How does a small helical protein grip a surface of β-strands and loops where hydrocarbon side chains, charges and exposed backbone lie side by side? Every polar group it covers gives up water and needs something in return. That is the problem the Co2+/Mg2+ efflux protein ApaG poses for our 94-residue minibinder.

The target: MEKHDVRVYAFPSYVEGSQSPWQFNYRIEIENHGSLSVQLLRRRWLITDGEGRHIEVEGPGVVGEEPIIAPGQVFSYQSGVPLDTPLGVMEGSYLMQDEEGEEFEAPIAPFTLAVPHIIN

The starting binder: RLSRALREFARFQNLFRRELRRADRNGYDRELIDQAESAFATFAAHFLRGEPSPISLEEIFDRFRRVVEAESEEEFEEYAEEVRELVDEAFAQN

This is the structural model for those sequences.
Amino acid sequence: MEKHDVRVYAFPSYVEGSQSPWQFNYRIEIENHGSLSVQLLRRRWLITDGEGRHIEVEGPGVVGEEPIIAPGQVFSYQSGVPLDTPLGVMEGSYLMQDEEGEEFEAPIAPFTLAVPHIIN
Amino acid sequence: RLSRALREFARFQNLFRRELRRADRNGYDRELIDQAESAFATFAAHFLRGEPSPISLEEIFDRFRRVVEAESEEEFEEYAEEVRELVDEAFAQN
């Protein structure tokens, strides 16, 4: 069992009927497969929109929390992002701290945001 | 309005997403599906940023089309690995 093994999964969806801005929701699941409890301290997102613009979002915690995730536990939350285009990509990382005080980054693999029926 | 190139990209993205949902319904390995999605998202980020590629966009799209057309989990795994390596080669040295 690795000391740090945090796995992050994203489940995006489009809010039907939204446009200018296009509203997307995403559910995040954070699984602790490591041997130590970890606390999520900060989030960092890089969002690329359909015109190639970068949007950075950085801040403490998620949804007003700095959750502590014990070995074998999963923390789940939902949030949203408005885009000025009907497609984009999100990626990022969480700054985590284990119960021994060591900080590390848990990567968030890129995932796409798209309106499922773009026509014209 | 989106440019013609961006509209065509968005249509392919939707097709690819539908294929990933089909793979999930068919019970394909979740890790393989996640890897395929991540490869496409990595490519999408570079494409949307307008970054030049040493490999043509046509070739990249053709490789992702193979994933969409996979007829078994074994084909899906093979083609997904190929696109992951292609994207890494095209946009990495990361």

All structures and effects on binding here are computed from a model's judgment of the interface, not measured. Each mutant is made from, and compared with, the working design, the best so far.

Q: Binder A45, on helix 2, rests against target V89. Would A45R be preferred over the starting design?

A: No, it is predicted to bind far worse. The model cannot place this mutant with confidence, so no contacts explain the loss. We keep A45.

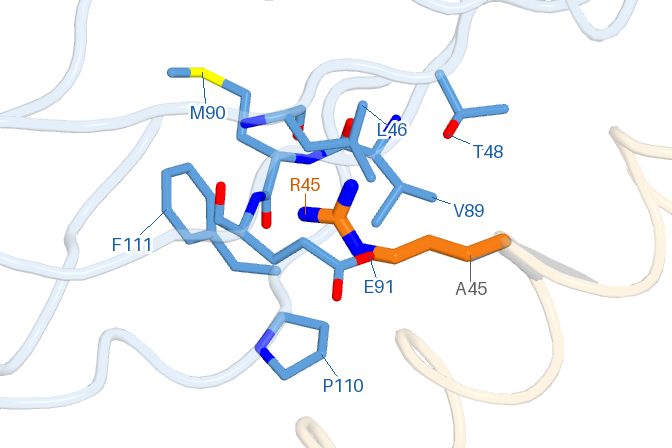
A45R overlaid on the earlier pose near target T48, V89 and E91, with the old side chain gray, the new orange and target residues blue. Here and below, any dashes link polar atoms that lie close in one sampled model; some don't hold up in repeat predictions, and the text doesn't count them.

Q: Binder L48, on helix 2, lies against target G50, L87 and G88. What would you expect L48I to do to binding?

A: Probably weaken it greatly, as no reliable complex is predicted. Isoleucine branches closer to the backbone and may fit this glycine-lined surface poorly.

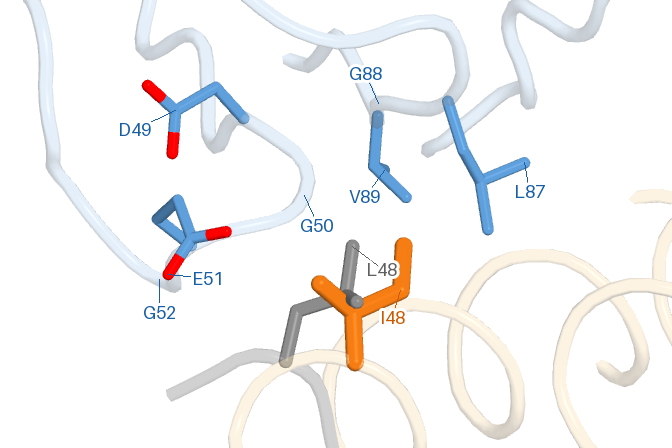
L48I beside target G50, L87 and G88.

Q: On helix 2, binder E31 has no steady partner, while A45 touches target V89. Does E31R/A45L improve complementarity?

A: Yes, predicted binding improves, and both mutations join the working design. L45 reaches target T48 as well as V89. R31 lies against target R7 despite their like charges, and the binder's own R7 leaves target N120. Added packing may help, but this mutant cannot divide the credit.

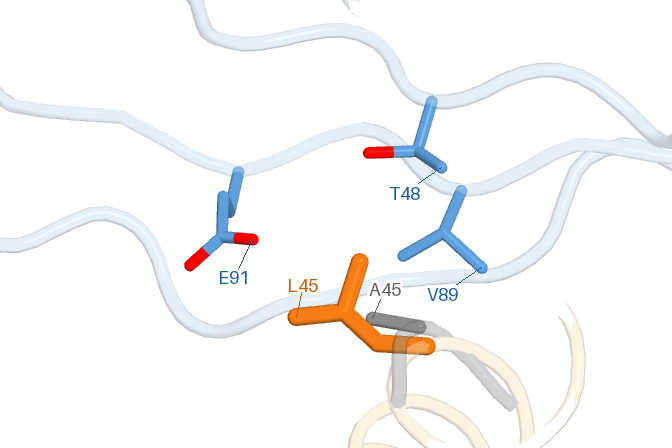
A45L beside target T48, V89 and E91.

Q: Binder L45 now covers target T48 and V89. Would L45R make the binder better?

A: Probably not; it looks far worse. Again the model finds no convincing placement, leaving the cause unclear. L45 stays.

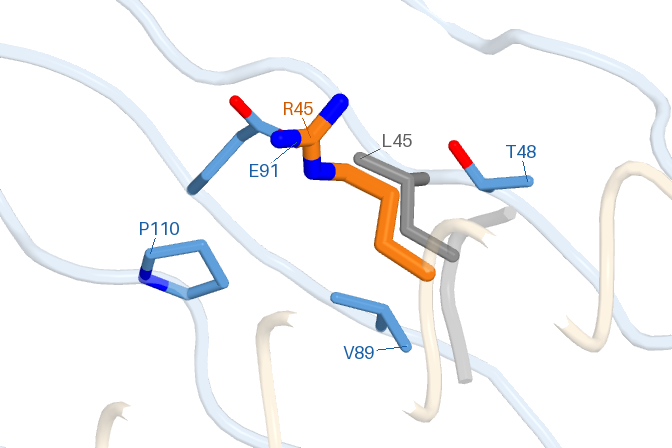
L45R among target T48, V89, E91 and P110.

Q: On helix 1, binder Q13 hydrogen-bonds to target T112 and touches A114, while binder N14 bonds to the backbone of target P116. Binder L15, and E69 on helix 3, make no lasting contact. Is Q13Y/N14D/L15E/E69A going to bind worse?

A: No, better by prediction, and all four carry forward. Y13 lies on target T112 and A114, and D14 on target P116. Binder E37 gains a hydrogen bond to the backbone of target T112, while binder R17 loses its bonding to that residue. The broad tyrosine ring may cover the strand better, though no mutation is tested alone.

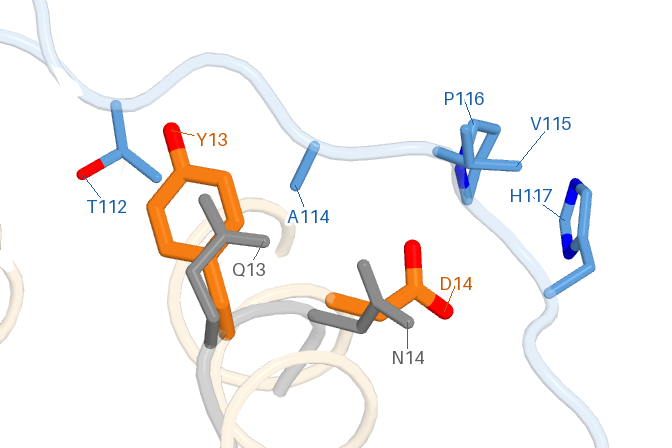
Q13Y and N14D beside target T112, A114 and P116.

Q: Binder L2, in the opening loop, touches target P86, and binder R31 touches target R7. Is L2E/R31K bad news?

A: Yes, predicted binding suffers, so neither is kept. Neither new side chain holds a target contact. Glutamate may suit the proline ring poorly, and lysine lacks arginine's flat end; either could be responsible.

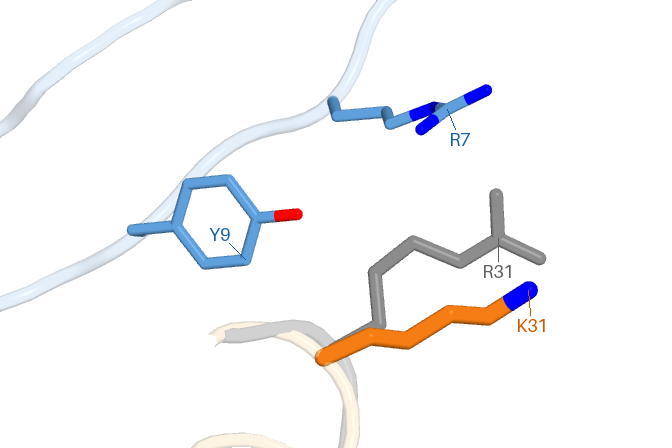
R31K near target R7 and Y9.

Q: Binder R49, on helix 2, only grazes target L46, H54 and E91. Would R49E be preferred over the working design?

A: No, the working design is predicted to bind better. E49 hydrogen-bonds to target H54, but binder E37 loses target T112 and binder L45 loses target V89. An acid near target E91 may be repelled, shifting the helix.

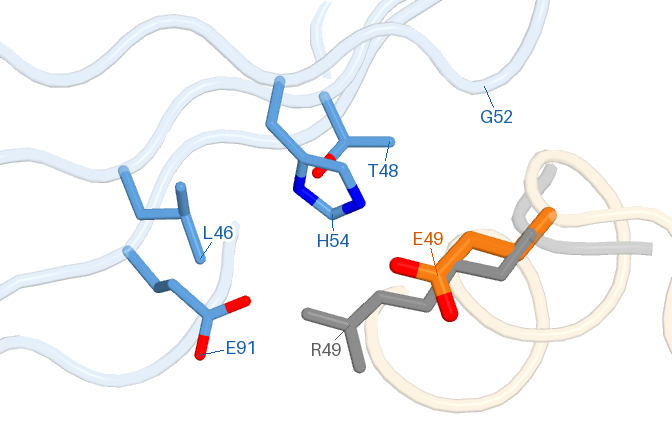
R49E near target L46, H54 and E91.

Q: Binder L45 still sits on target T48 and V89. What would you expect L45R to do in the present working design?

A: Strengthen binding, the model predicts, and R45 is adopted. It lies along target V89 and E91 and forms a salt bridge with E91, although binder E37 loses its bond to target T112. Only Q13Y/N14D/L15E/E69A separates this attempt from the previous L45R. Perhaps those mutations settle the binder enough for arginine to find its partner, so a verdict belongs to its background.

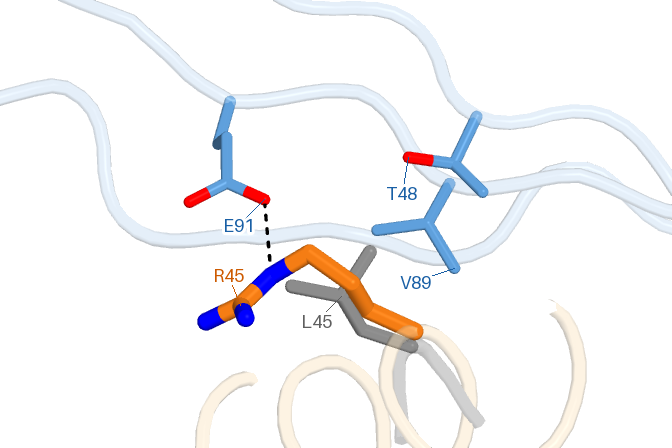
L45R beside target T48, V89 and E91.

Q: Binder R17, on helix 1, no longer has a steady target contact. Does R17Q improve the fit?

A: No, modelled binding worsens, and R17 remains. Q17 just brushes target T112, while binder L2 slips off target P86. The local contacts do not explain the loss.

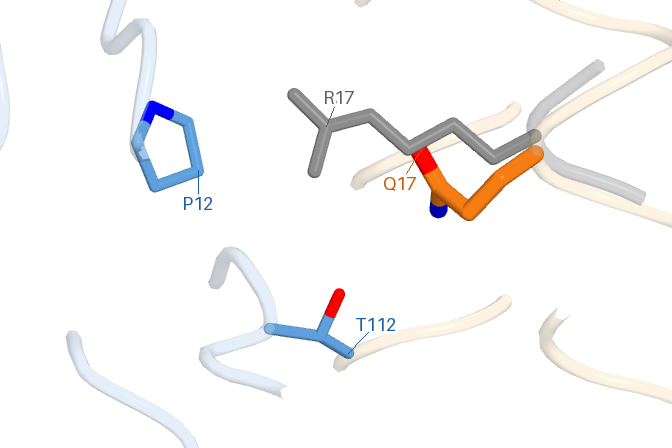
R17Q near target P12 and T112.

Q: Binder A41, on helix 2, nestles against target P110 and F111. Would A41I make the binder better?

A: Probably not; it looks far worse, with no trustworthy complex predicted. The helix likely passes so close here that a methyl group fits and a branched side chain does not.

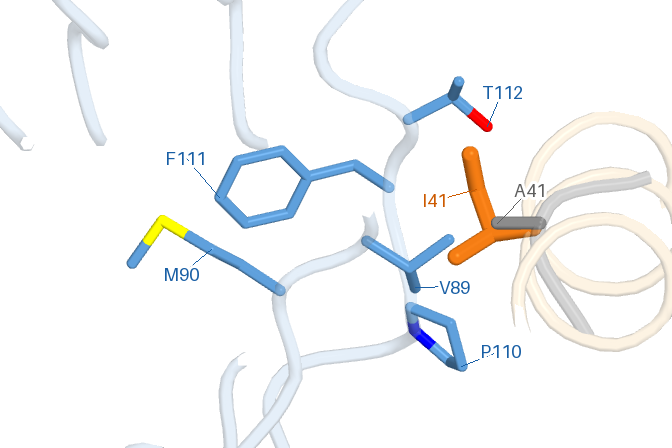
A41I overlaid on the earlier pose near target V89, P110 and F111.

Q: Binder L6, on helix 1, leans on target L87. Is L6Q going to bind worse?

A: No, it is predicted to bind better, and we keep it. Q6 hydrogen-bonds to the backbone of target G50. Glycine leaves its backbone accessible, and a directional bond there is plausibly worth more than the leucine contact.

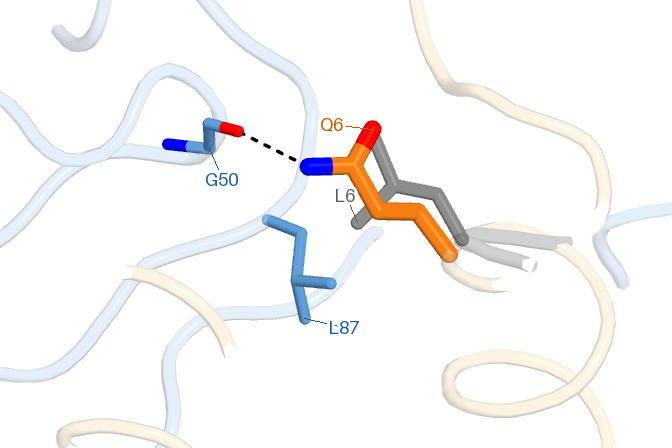
L6Q beside target G50 and L87.

Q: Binder D14 touches target P116 and now bonds to the backbone of target H117. Is D14W bad news?

A: No, the prediction is about neutral, so D14 stays. W14 spreads over target A114, V115 and P116, bonding to the backbone of A114 and V115. The new contacts may merely replace what aspartate supplies.

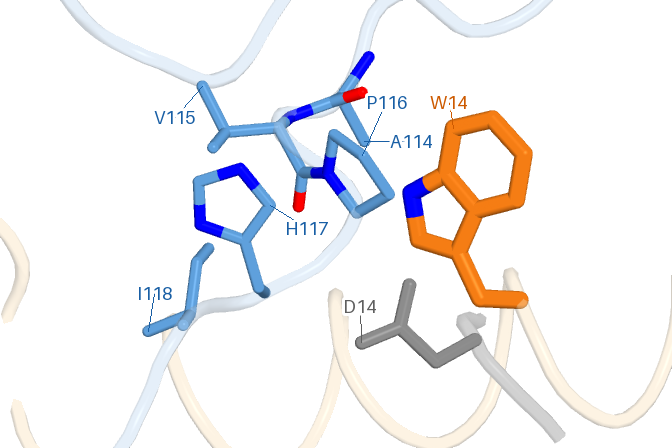
D14W along target A114, V115, P116 and H117.

Q: Binder R31 still lies against target R7, positive beside positive. Would R31F be preferred?

A: No, the working design is expected to bind better. F31 only skims target R7 and Y9. Removing the like charge apparently does not make up for losing arginine's reach and packing.

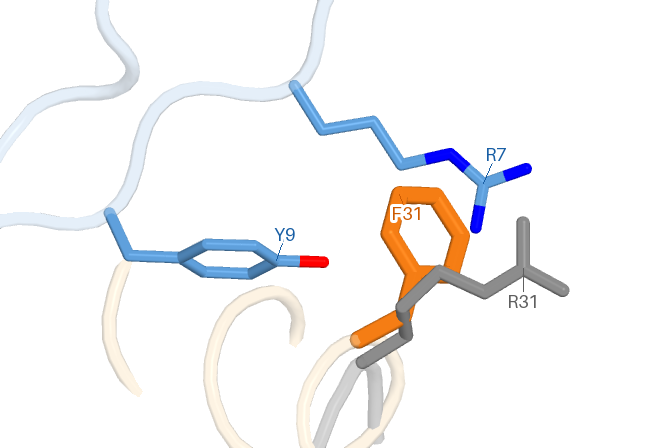
R31F near target R7 and Y9.

Q: R31E restores the original acid in place of that same neighbor of target R7. What should it do to binding?

A: Weaken it, according to the model, so R31 stays. Binder E31 touches and hydrogen-bonds to target Y9 rather than pairing with R7. Arginines can stack their flat ends, which might explain a preference that charge alone would miss.

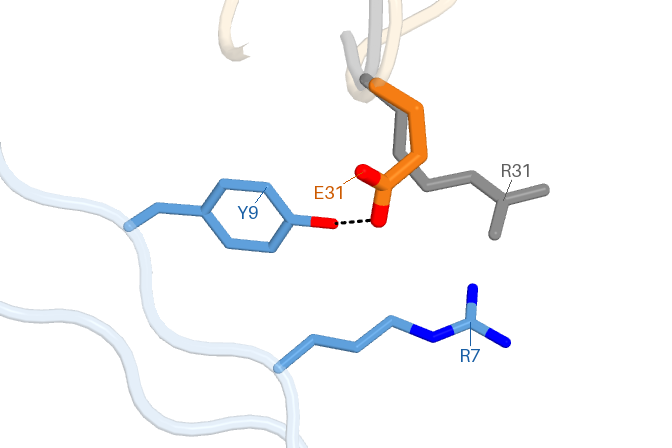
R31E near target R7 and Y9.

Q: Binder D34, on helix 2, rests on target Y9. Does D34Q improve complementarity?

A: Yes, computed binding improves, and Q34 enters the working design. It keeps target Y9, adds A109 and hydrogen-bonds to the backbone of V8. Glutamine is longer and can donate a hydrogen bond, which probably suits this strand.

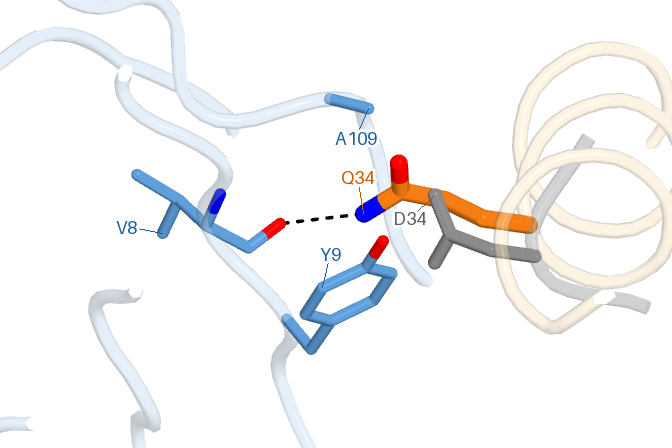
D34Q among target V8, Y9 and A109.

Q: Binder R7, on helix 1, currently touches target I118 and N120. Would R7Q make the binder better?

A: Probably not; predicted binding looks about unchanged, and we retain arginine. Q7 has no steady partner, suggesting that these contacts with the target's tail contribute little.

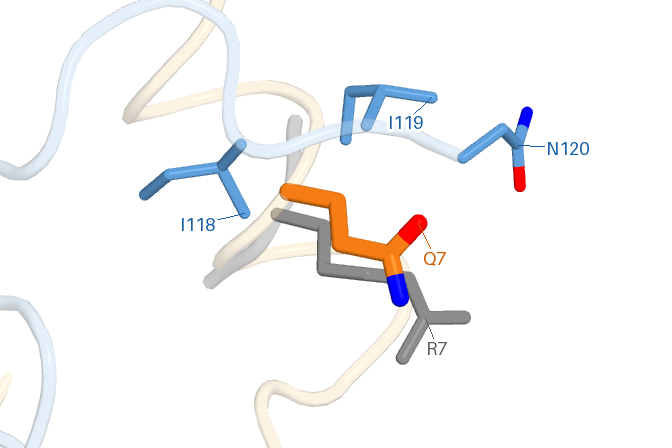
R7Q near target I118, I119 and N120.

Q: Binder R1, at the chain's tip, has only glancing contact with target S20, W22 and D84. Is R1Q going to bind worse?

A: No, about equally in the prediction, and R1 stays. Q1 makes no lasting contact, but there is probably little to lose at this loose end.

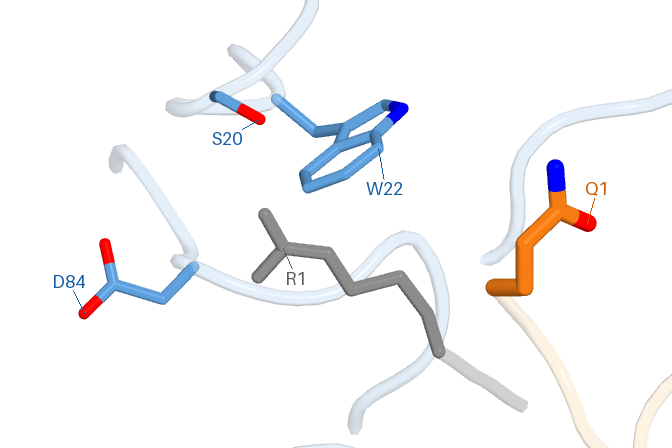
R1Q near target S20, W22 and D84.

Q: Binder R45 lies along target V89 and forms a salt bridge with target E91. Is R45K bad news?

A: No, it is predicted to be roughly neutral, and R45 remains. K45 preserves those contacts and adds target T48, while binder L48 loses target G88. In this background, either long, positive side chain seems to serve.

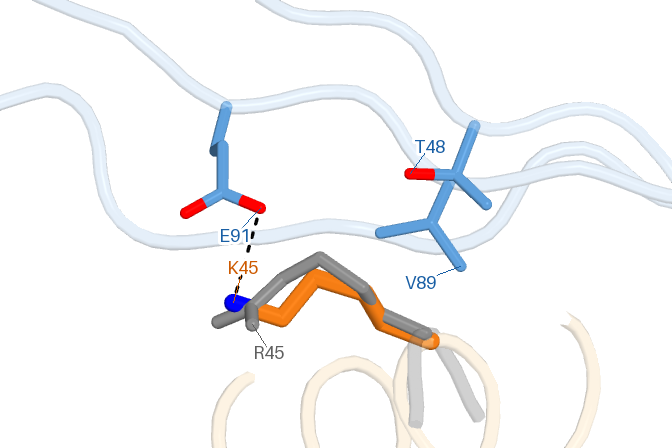
R45K beside target T48, V89 and E91.

The best design overall carries L6Q/Q13Y/N14D/L15E/E31R/D34Q/A45R/E69A. Its interface is confidently modelled, and it is predicted to bind far better than the start.

Its sequence: RLSRAQREFARFYDEFRRELRRADRNGYDRRLIQQAESAFATFARHFLRGEPSPISLEEIFDRFRRVVAAESEEEFEEYAEEVRELVDEAFAQN

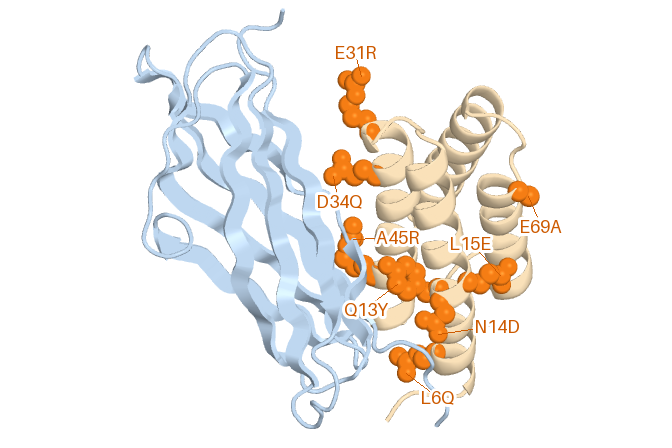
The final complex, with the target pale blue, the binder pale orange and side chains that differ from the start as orange spheres.

So what does ApaG want from a binder? On helix 2, the predictions favor a small A41 against target P110 and F111, and leucine at 48 against target G50, L87 and G88. They favor arginine at 31 beside target R7, and glutamine at 34 reaching the backbone of target V8. At binder position 45, arginine or lysine can cross target V89 to pair with E91, but arginine pays off only once Q13Y/N14D/L15E/E69A is present; before that, leucine does far better.

On helix 1, the predictions favor glutamine at 6 for the backbone of target G50. Binder Y13 and D14 cover target T112, A114 and P116, although their separate worth is unknown and tryptophan does about as well at 14. Binder positions 1 and 7 tolerate glutamine.

The changes to avoid in the binder, by these predictions, are isoleucine at 41 or 48, glutamate at 49, phenylalanine or glutamate at 31, the L2E/R31K pair, and glutamine at 17, where arginine is preferred even without a steady contact.